Designing a minibinder against an antibiotic biosynthesis monooxygenase

The target is an antibiotic biosynthesis monooxygenase from an Acidimicrobiia bacterium.

Target sequence: MTIVLATYTTAPGKDGEVADLLRSYTALVLEEPGCLAFEVYRSVDDRRRFLLLEKYVDRAAFAAHQATEHFTEVAVKKIRPLLDDRSVEIVDA

Starting binder: QDEEEILEKLRRFFERINGRPPTVGEWERLERAASSSDPRRALIEALEVIFRNSPSWERIVVRR

Predicted complex (target, then binder):
Amino acid sequence: MTIVLATYTTAPGKDGEVADLLRSYTALVLEEPGCLAFEVYRSVDDRRRFLLLEKYVDRAAFAAHQATEHFTEVAVKKIRPLLDDRSVEIVDA
Amino acid sequence: QDEEEILEKLRRFFERINGRPPTVGEWERLERAASSSDPRRALIEALEVIFRNSPSWERIVVRR
């Protein structure tokens, strides 16, 4: 199982748009056969900060996720340009 | 040893995202998970419980 812990901090004024994009993006990721979980949390104290907790069957399933059209069209092309900071921690368990 | 490495990664992640180390209770939950019969699954379940119950984080609901 491959666990992905990601954090986003949005550009000022972009937090509402990123929240909306993450809602629709989550629905697409959850349809992936290799996705076991995809949960998004938003900080109460800093509305620009988001936490993503993701679970995939294995590294191959995570690679398949990165190859999806919605990964490219939403996460890479729409969400990432709205971020001031992004971190990713990958744990194979 | 793999469990110890995973726990340290999670501790560092916790400090990065929360600006503080895990509380004693949060850390005990993670340590208990790491010592279980299925540490990888139990660690993820422990993280999900911690964030789901945290007053500092709001879960974004998908279309519901």

All structures here are computed, so every effect on binding is a prediction, not a measurement.

1. Does the starting binder's predicted binding survive F51L+I60T intact? Yes, about intact. In the binder's third helix, L51 still touches target L51 and adds Y41. On the binder's strand, T60 loses isoleucine's packing against target R23, V40, R42 and F50 but keeps the backbone hydrogen bond to V40. New contacts elsewhere may compensate. The starting design remains the current lead.

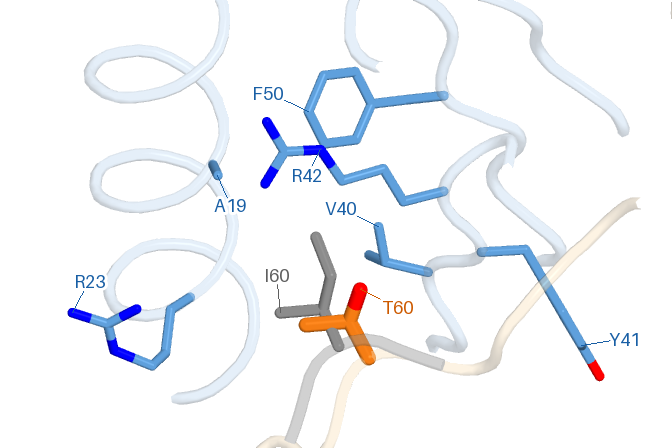
I60T near target R23, V40, R42 and F50, with the old side chain gray, the new one orange and target residues blue. Throughout, dashed lines are the polar contacts of just the one model drawn; the text follows the consensus of the predictions, so the two can differ.

2. Does R40V+W57N render the binder less effective? Yes, it is predicted to be less effective, and is dropped. Third-helix R40 rests on target A93, while the strand's W57 lies against target Y41, R42, S43, R49, F50 and L51. The mutant has no reliable modeled placement. A small, polar asparagine probably cannot cover that surface, though R40V may contribute.

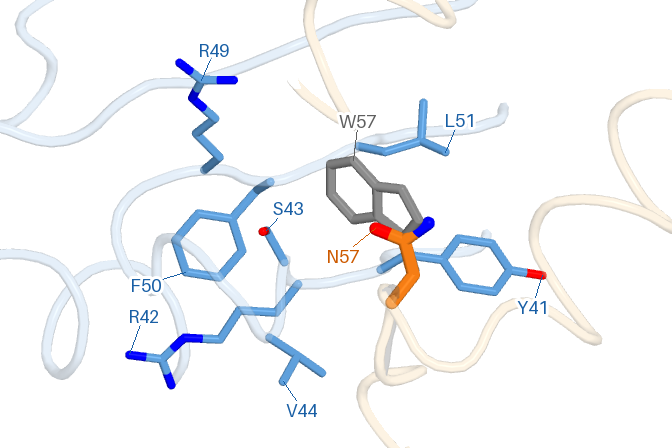
W57N with target Y41, R42, S43, R49, F50 and L51.

3. Would swapping the current lead for F51M+R63L improve our hit? No, it is a lateral change in predicted binding, and the lead stays. Methionine touches target L51 as phenylalanine does, suggesting that this spot accepts various nonpolar side chains. Position 63, in the binder's tail, makes no lasting contact as either residue.

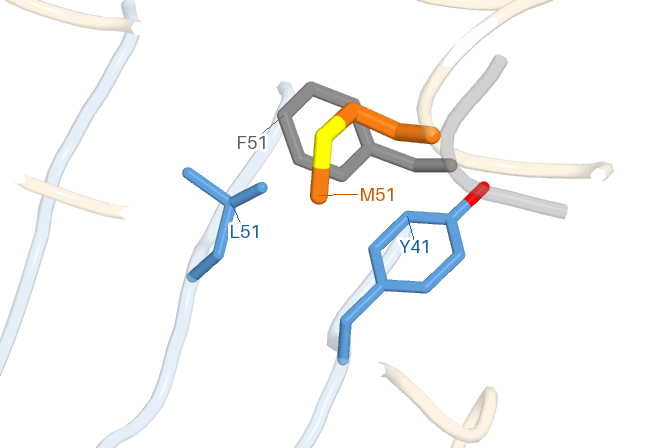
F51M beside target Y41 and L51.

4. Does I44D+V61Y leave predicted binding intact? Yes, and it improves it greatly. Just past the binder's strand, V61 only grazes target R23, whereas the larger Y61 reaches T26 and L30 on a target helix. Third-helix D44 gives up isoleucine's contact with target I3. Elsewhere, binder K9 engages target E89 and I90, and binder E48 no longer sits near the like-charged target E39. The tyrosine's reach is a plausible cause, but neither substitution is tested alone. This mutant becomes the current lead.

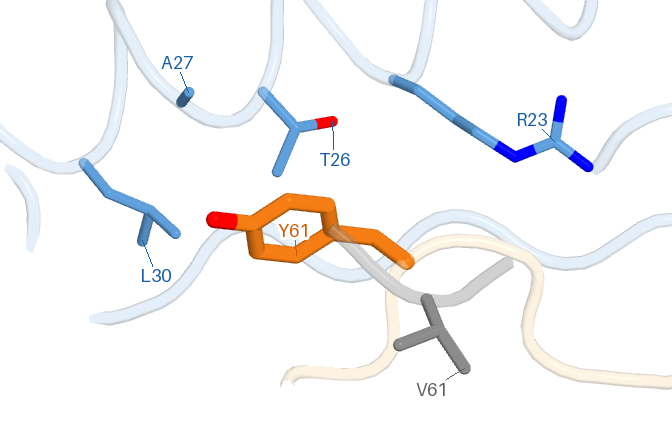
V61Y with target R23, T26, A27 and L30.

5. Does modeled binding survive F13I+I60L intact? No, it weakens sharply. From the binder's first helix, F13 spreads over L5, T7, L51 and L53 of the target sheet; I13 keeps only L5 and picks up E89. L60 retains isoleucine's packing partners, though a hydrogen bond to target R23 gives way to packing. The missing ring looks the likelier cause, and neither substitution is kept.

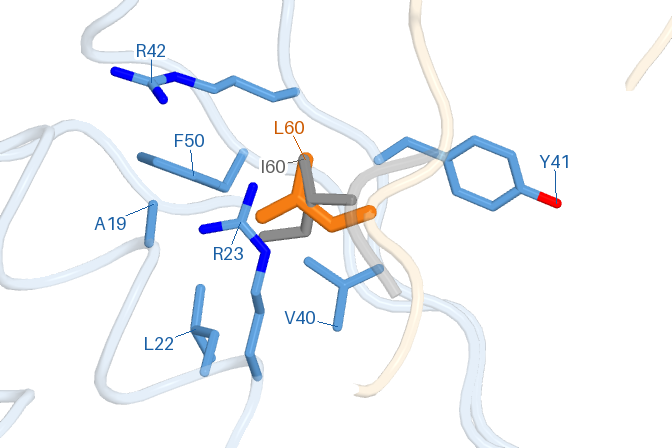
I60L among target A19, R23, V40, R42 and F50.

6. Does F13Y+Y61E make the binder less effective? Yes, its predicted binding is weaker, so the lead stands. Y13 hydrogen-bonds to the backbone of target A6 but leaves L51 and L53, perhaps because its hydroxyl favors a more polar setting. E61 loses target T26 and L30 and merely brushes R23. Either loss of packing could be responsible.

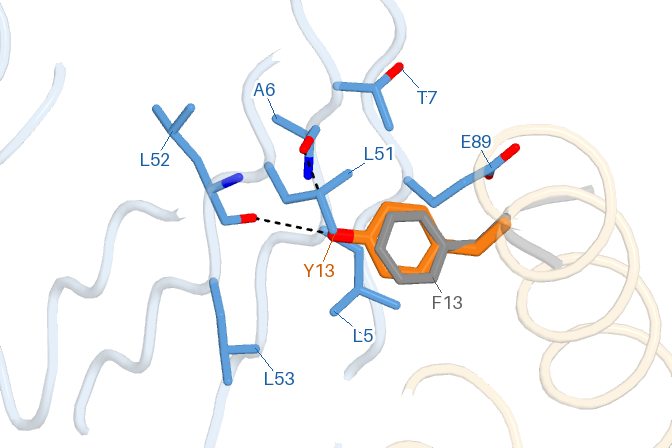
F13Y with target L5, A6, T7, L51 and L53.

7. Would trading the current lead for R16E+F51Y improve our hit? No, the prediction is a major setback. First-helix R16 forms a salt bridge with target D85 and rests against S87. E16 instead pairs with target R49 and hydrogen-bonds to T7, while Y51 keeps target L51 and adds L53. Binder K9, R12 and F13 each lose some packing, so the new bonds may come at the expense of the first helix's fit.

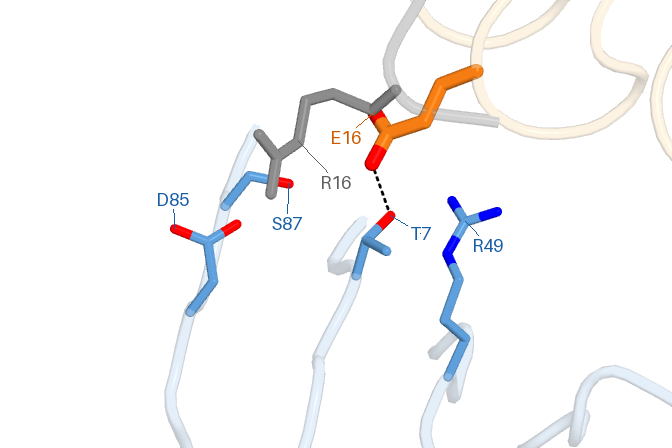
R16E near target T7, R49, D85 and S87.

8. Does R12D+W57Q leave predicted binding intact? No, it impairs it severely, and the model cannot place the binder with confidence. First-helix R12 forms a salt bridge with target E89, which aspartate would be expected to repel. Glutamine, like asparagine earlier, removes the broad ring at position 57. Both are plausible liabilities, and neither is kept.

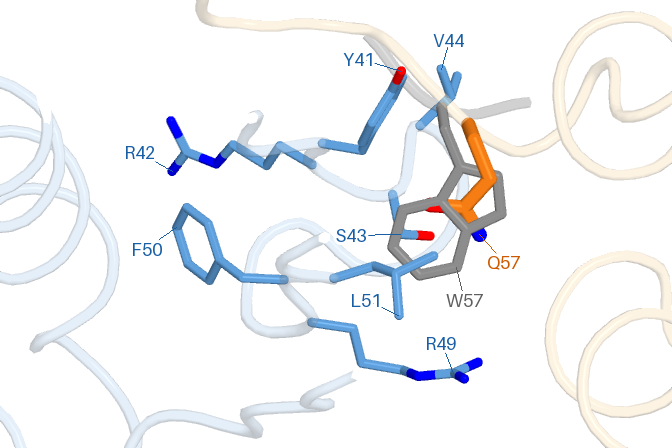
W57Q with target Y41, R42, S43, R49, F50 and L51.

9. Does computed binding survive R12H+L43E? No, it weakens greatly, with no dependable bound arrangement, and the lead is unchanged. Histidine is shorter than arginine and mostly neutral, making it a poor substitute opposite target E89. Third-helix L43 nestles against target I3 and K55. Glutamate might suit the lysine, but would put a charge against the nonpolar isoleucine.

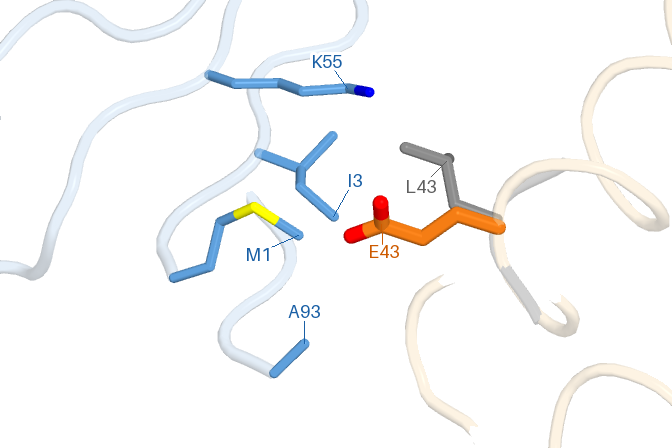
L43E, overlaid on the earlier design's pose, near target I3 and K55.

10. Does Q1E+I60V render the binder less effective? Yes, less effective in the model, so it is set aside. At the binder's N-terminus, Q1 hardly meets target D92; E1 hydrogen-bonds to its backbone but brings like charges together. The shorter V60 keeps target V40 and R42 and adds Y41, but loses A19, R23 and F50. Since the earlier mutant with T60 tolerates lost packing, size alone is an uncertain explanation.

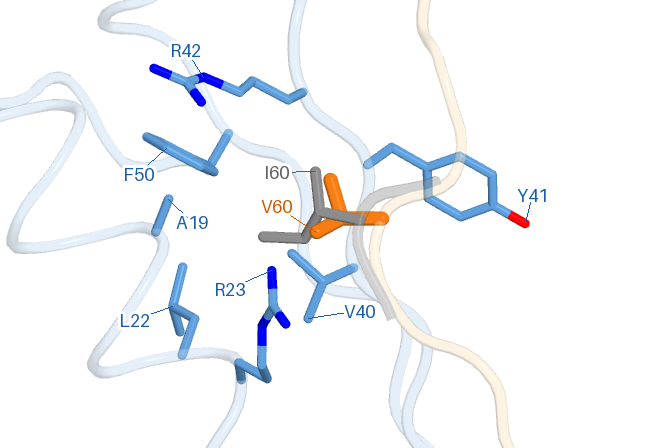
I60V among target A19, R23, V40, Y41, R42 and F50.

11. Would replacing the current lead with R12E+R16F improve our hit? No, it is a large predicted setback. The salt bridges to target E89 and D85 both disappear, and E12 now faces E89 with a like charge. F16 settles on target T7 and L51, and the binder shifts, losing contacts from its I6 and K9 to target V91 and I90. A new salt bridge from binder K9 to E89 is apparently not enough to compensate.

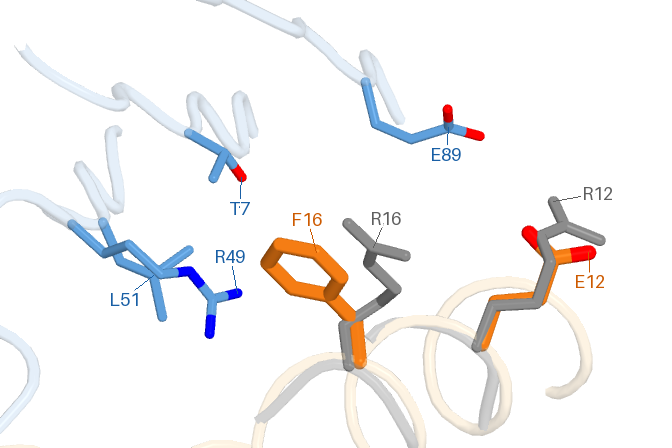
R16F and R12E with target T7, R49, L51 and E89, the old binder overlaid on the new pose.

12. Does W57F+I60L leave modeled binding intact? Yes, and it improves it. F57 gives up target R49 and F50 but keeps a ring against Y41, R42, S43 and L51. L60 fits against target A19, R23, V40 and F50, preserving the backbone bond to V40, and binder E58 gains contact with target V44. The strand may sit more comfortably, though the contacts do not show which substitution helps. I60L's presence here also points to F13I as the problem in mutant 5. This becomes the current lead.

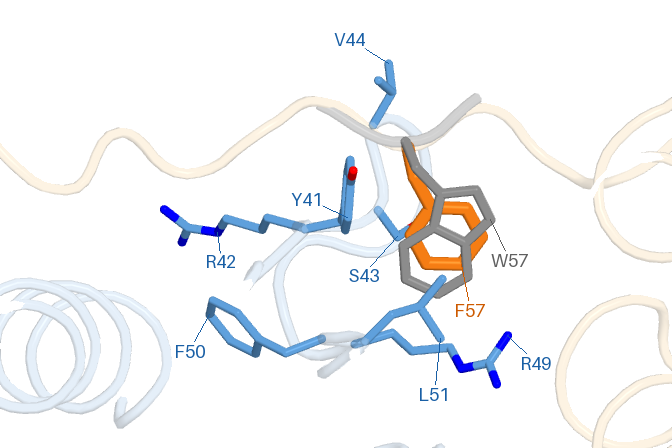
W57F with target Y41, R42, S43, R49, F50 and L51.

13. Does predicted binding survive F13M+E58Y intact? No, it falls steeply, and the lead stays. M13, like isoleucine before it, holds target L5 but exchanges T7 for E89. On the strand, Y58 keeps the backbone bond to target R42 and adds packing there, but forfeits glutamate's salt bridge to R47. Losing the ring at 13, the charge at 58, or both could explain the fall.

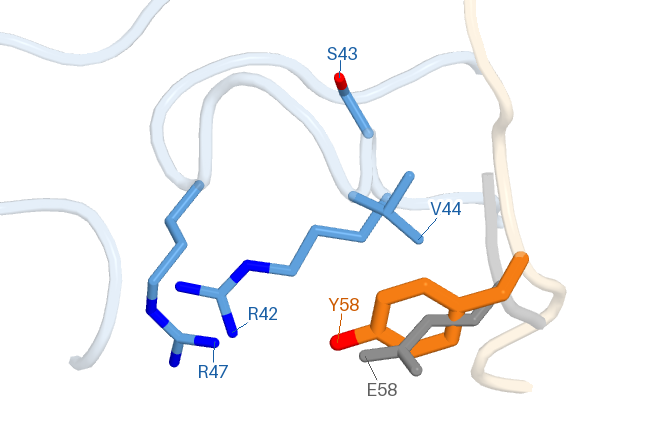
E58Y beside target R42, V44 and R47.

14. Does R16Q+F57D make the binder less effective? Yes, far less effective by prediction, with no convincing docked structure, so it is discarded. Neutral glutamine cannot reproduce R16's salt bridge to target D85. Aspartate puts a small, charged group where F57 covers target Y41 and L51, probably a poor match even with target arginines nearby.

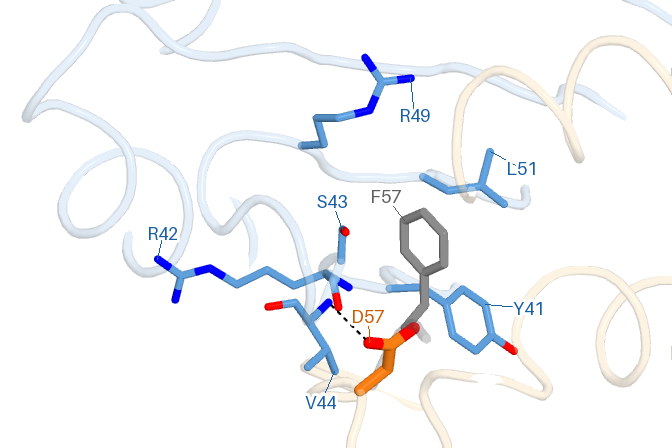
F57D with target Y41, R42, S43 and L51.

15. Would swapping the current lead for K9H+V62R improve our hit? No, it is a severe setback in predicted binding. First-helix H9 keeps lysine's hydrogen bond to the backbone of target I90 and adds one to E89, though it no longer packs against I90. In the binder's tail, V62 sits against target T26 and A27, whereas R62 finds no stable partner. That helical patch may prefer a compact, nonpolar residue, but K9H could share the blame.

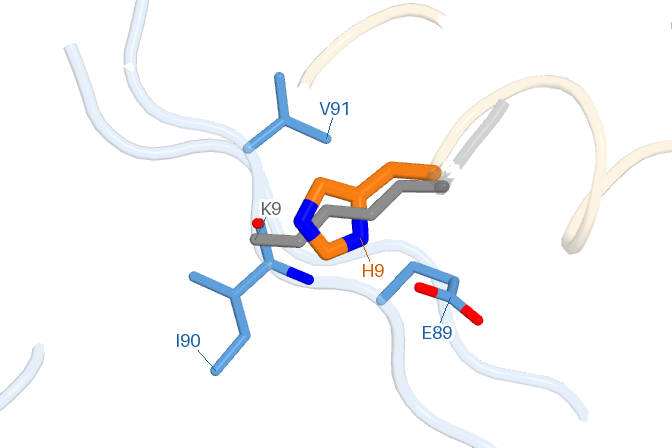
K9H beside target E89, I90 and V91.

16. Does F13Y+L43E leave computed binding intact? No, it impairs it badly, leaving the binder's placement uncertain. In the current lead, F13 lies on target L5 and T7, and L43 on target I3. Both substitutions add polarity at largely nonpolar contacts, and both appear in earlier weakened mutants, though never alone. Neither is kept.

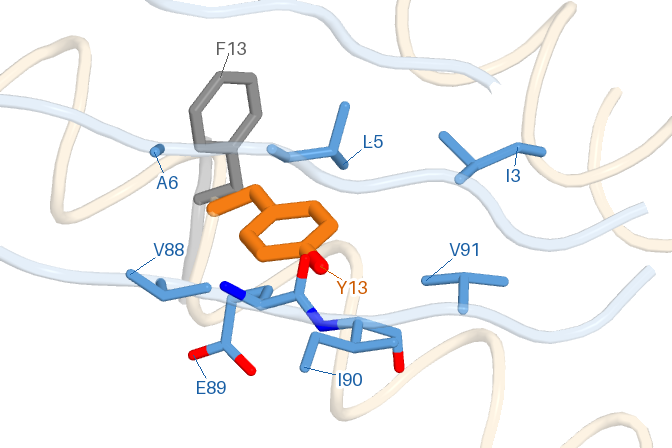
F13Y, overlaid on the earlier design's pose, near target L5, A6 and E89.

The best design overall is mutant 12, which carries I44D+W57F+I60L+V61Y. It has a confidently modeled interface and is predicted to bind far better than the starting binder.

Final binder: QDEEEILEKLRRFFERINGRPPTVGEWERLERAASSSDPRRALDEALEVIFRNSPSFERLYVRR

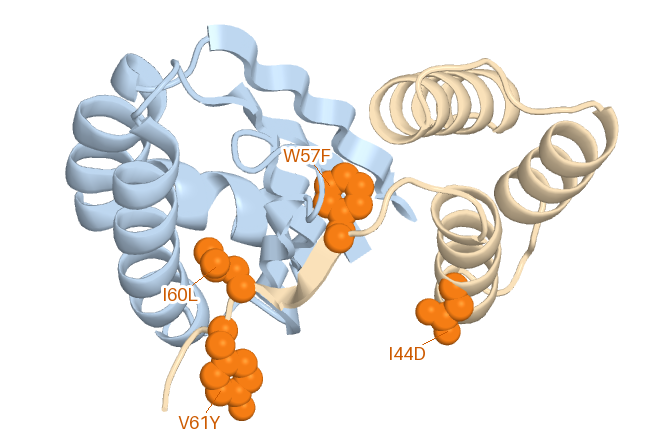
The final complex, with the target pale blue, the binder pale orange and side chains that differ from the start as orange spheres.

What does this target want from a binder? With the caution that all substitutions come in pairs, the predictions favor a strand whose backbone bonds to target V40 and R42. Along it, they favor an aromatic ring at binder position 57, glutamate at 58 opposite target R47, and a nonpolar side chain at 60, with leucine beside F57 faring best. In the tail, V62 covers target T26 and A27. Y61 and D44 arrive together with the large predicted gain, although neither shows a steady contact in the final model.

On the binder's helices, the predictions favor phenylalanine at 13 over target L5 and T7, leucine at 43 against target I3, lysine at 9 along target E89 to V91, and arginines at 12 and 16 for target E89 and D85. Position 51 tolerates leucine or methionine. The models argue against polar or charged replacements for the ring at 57, replacing F13, removing either arginine's positive charge, and placing charges at 43 or 62.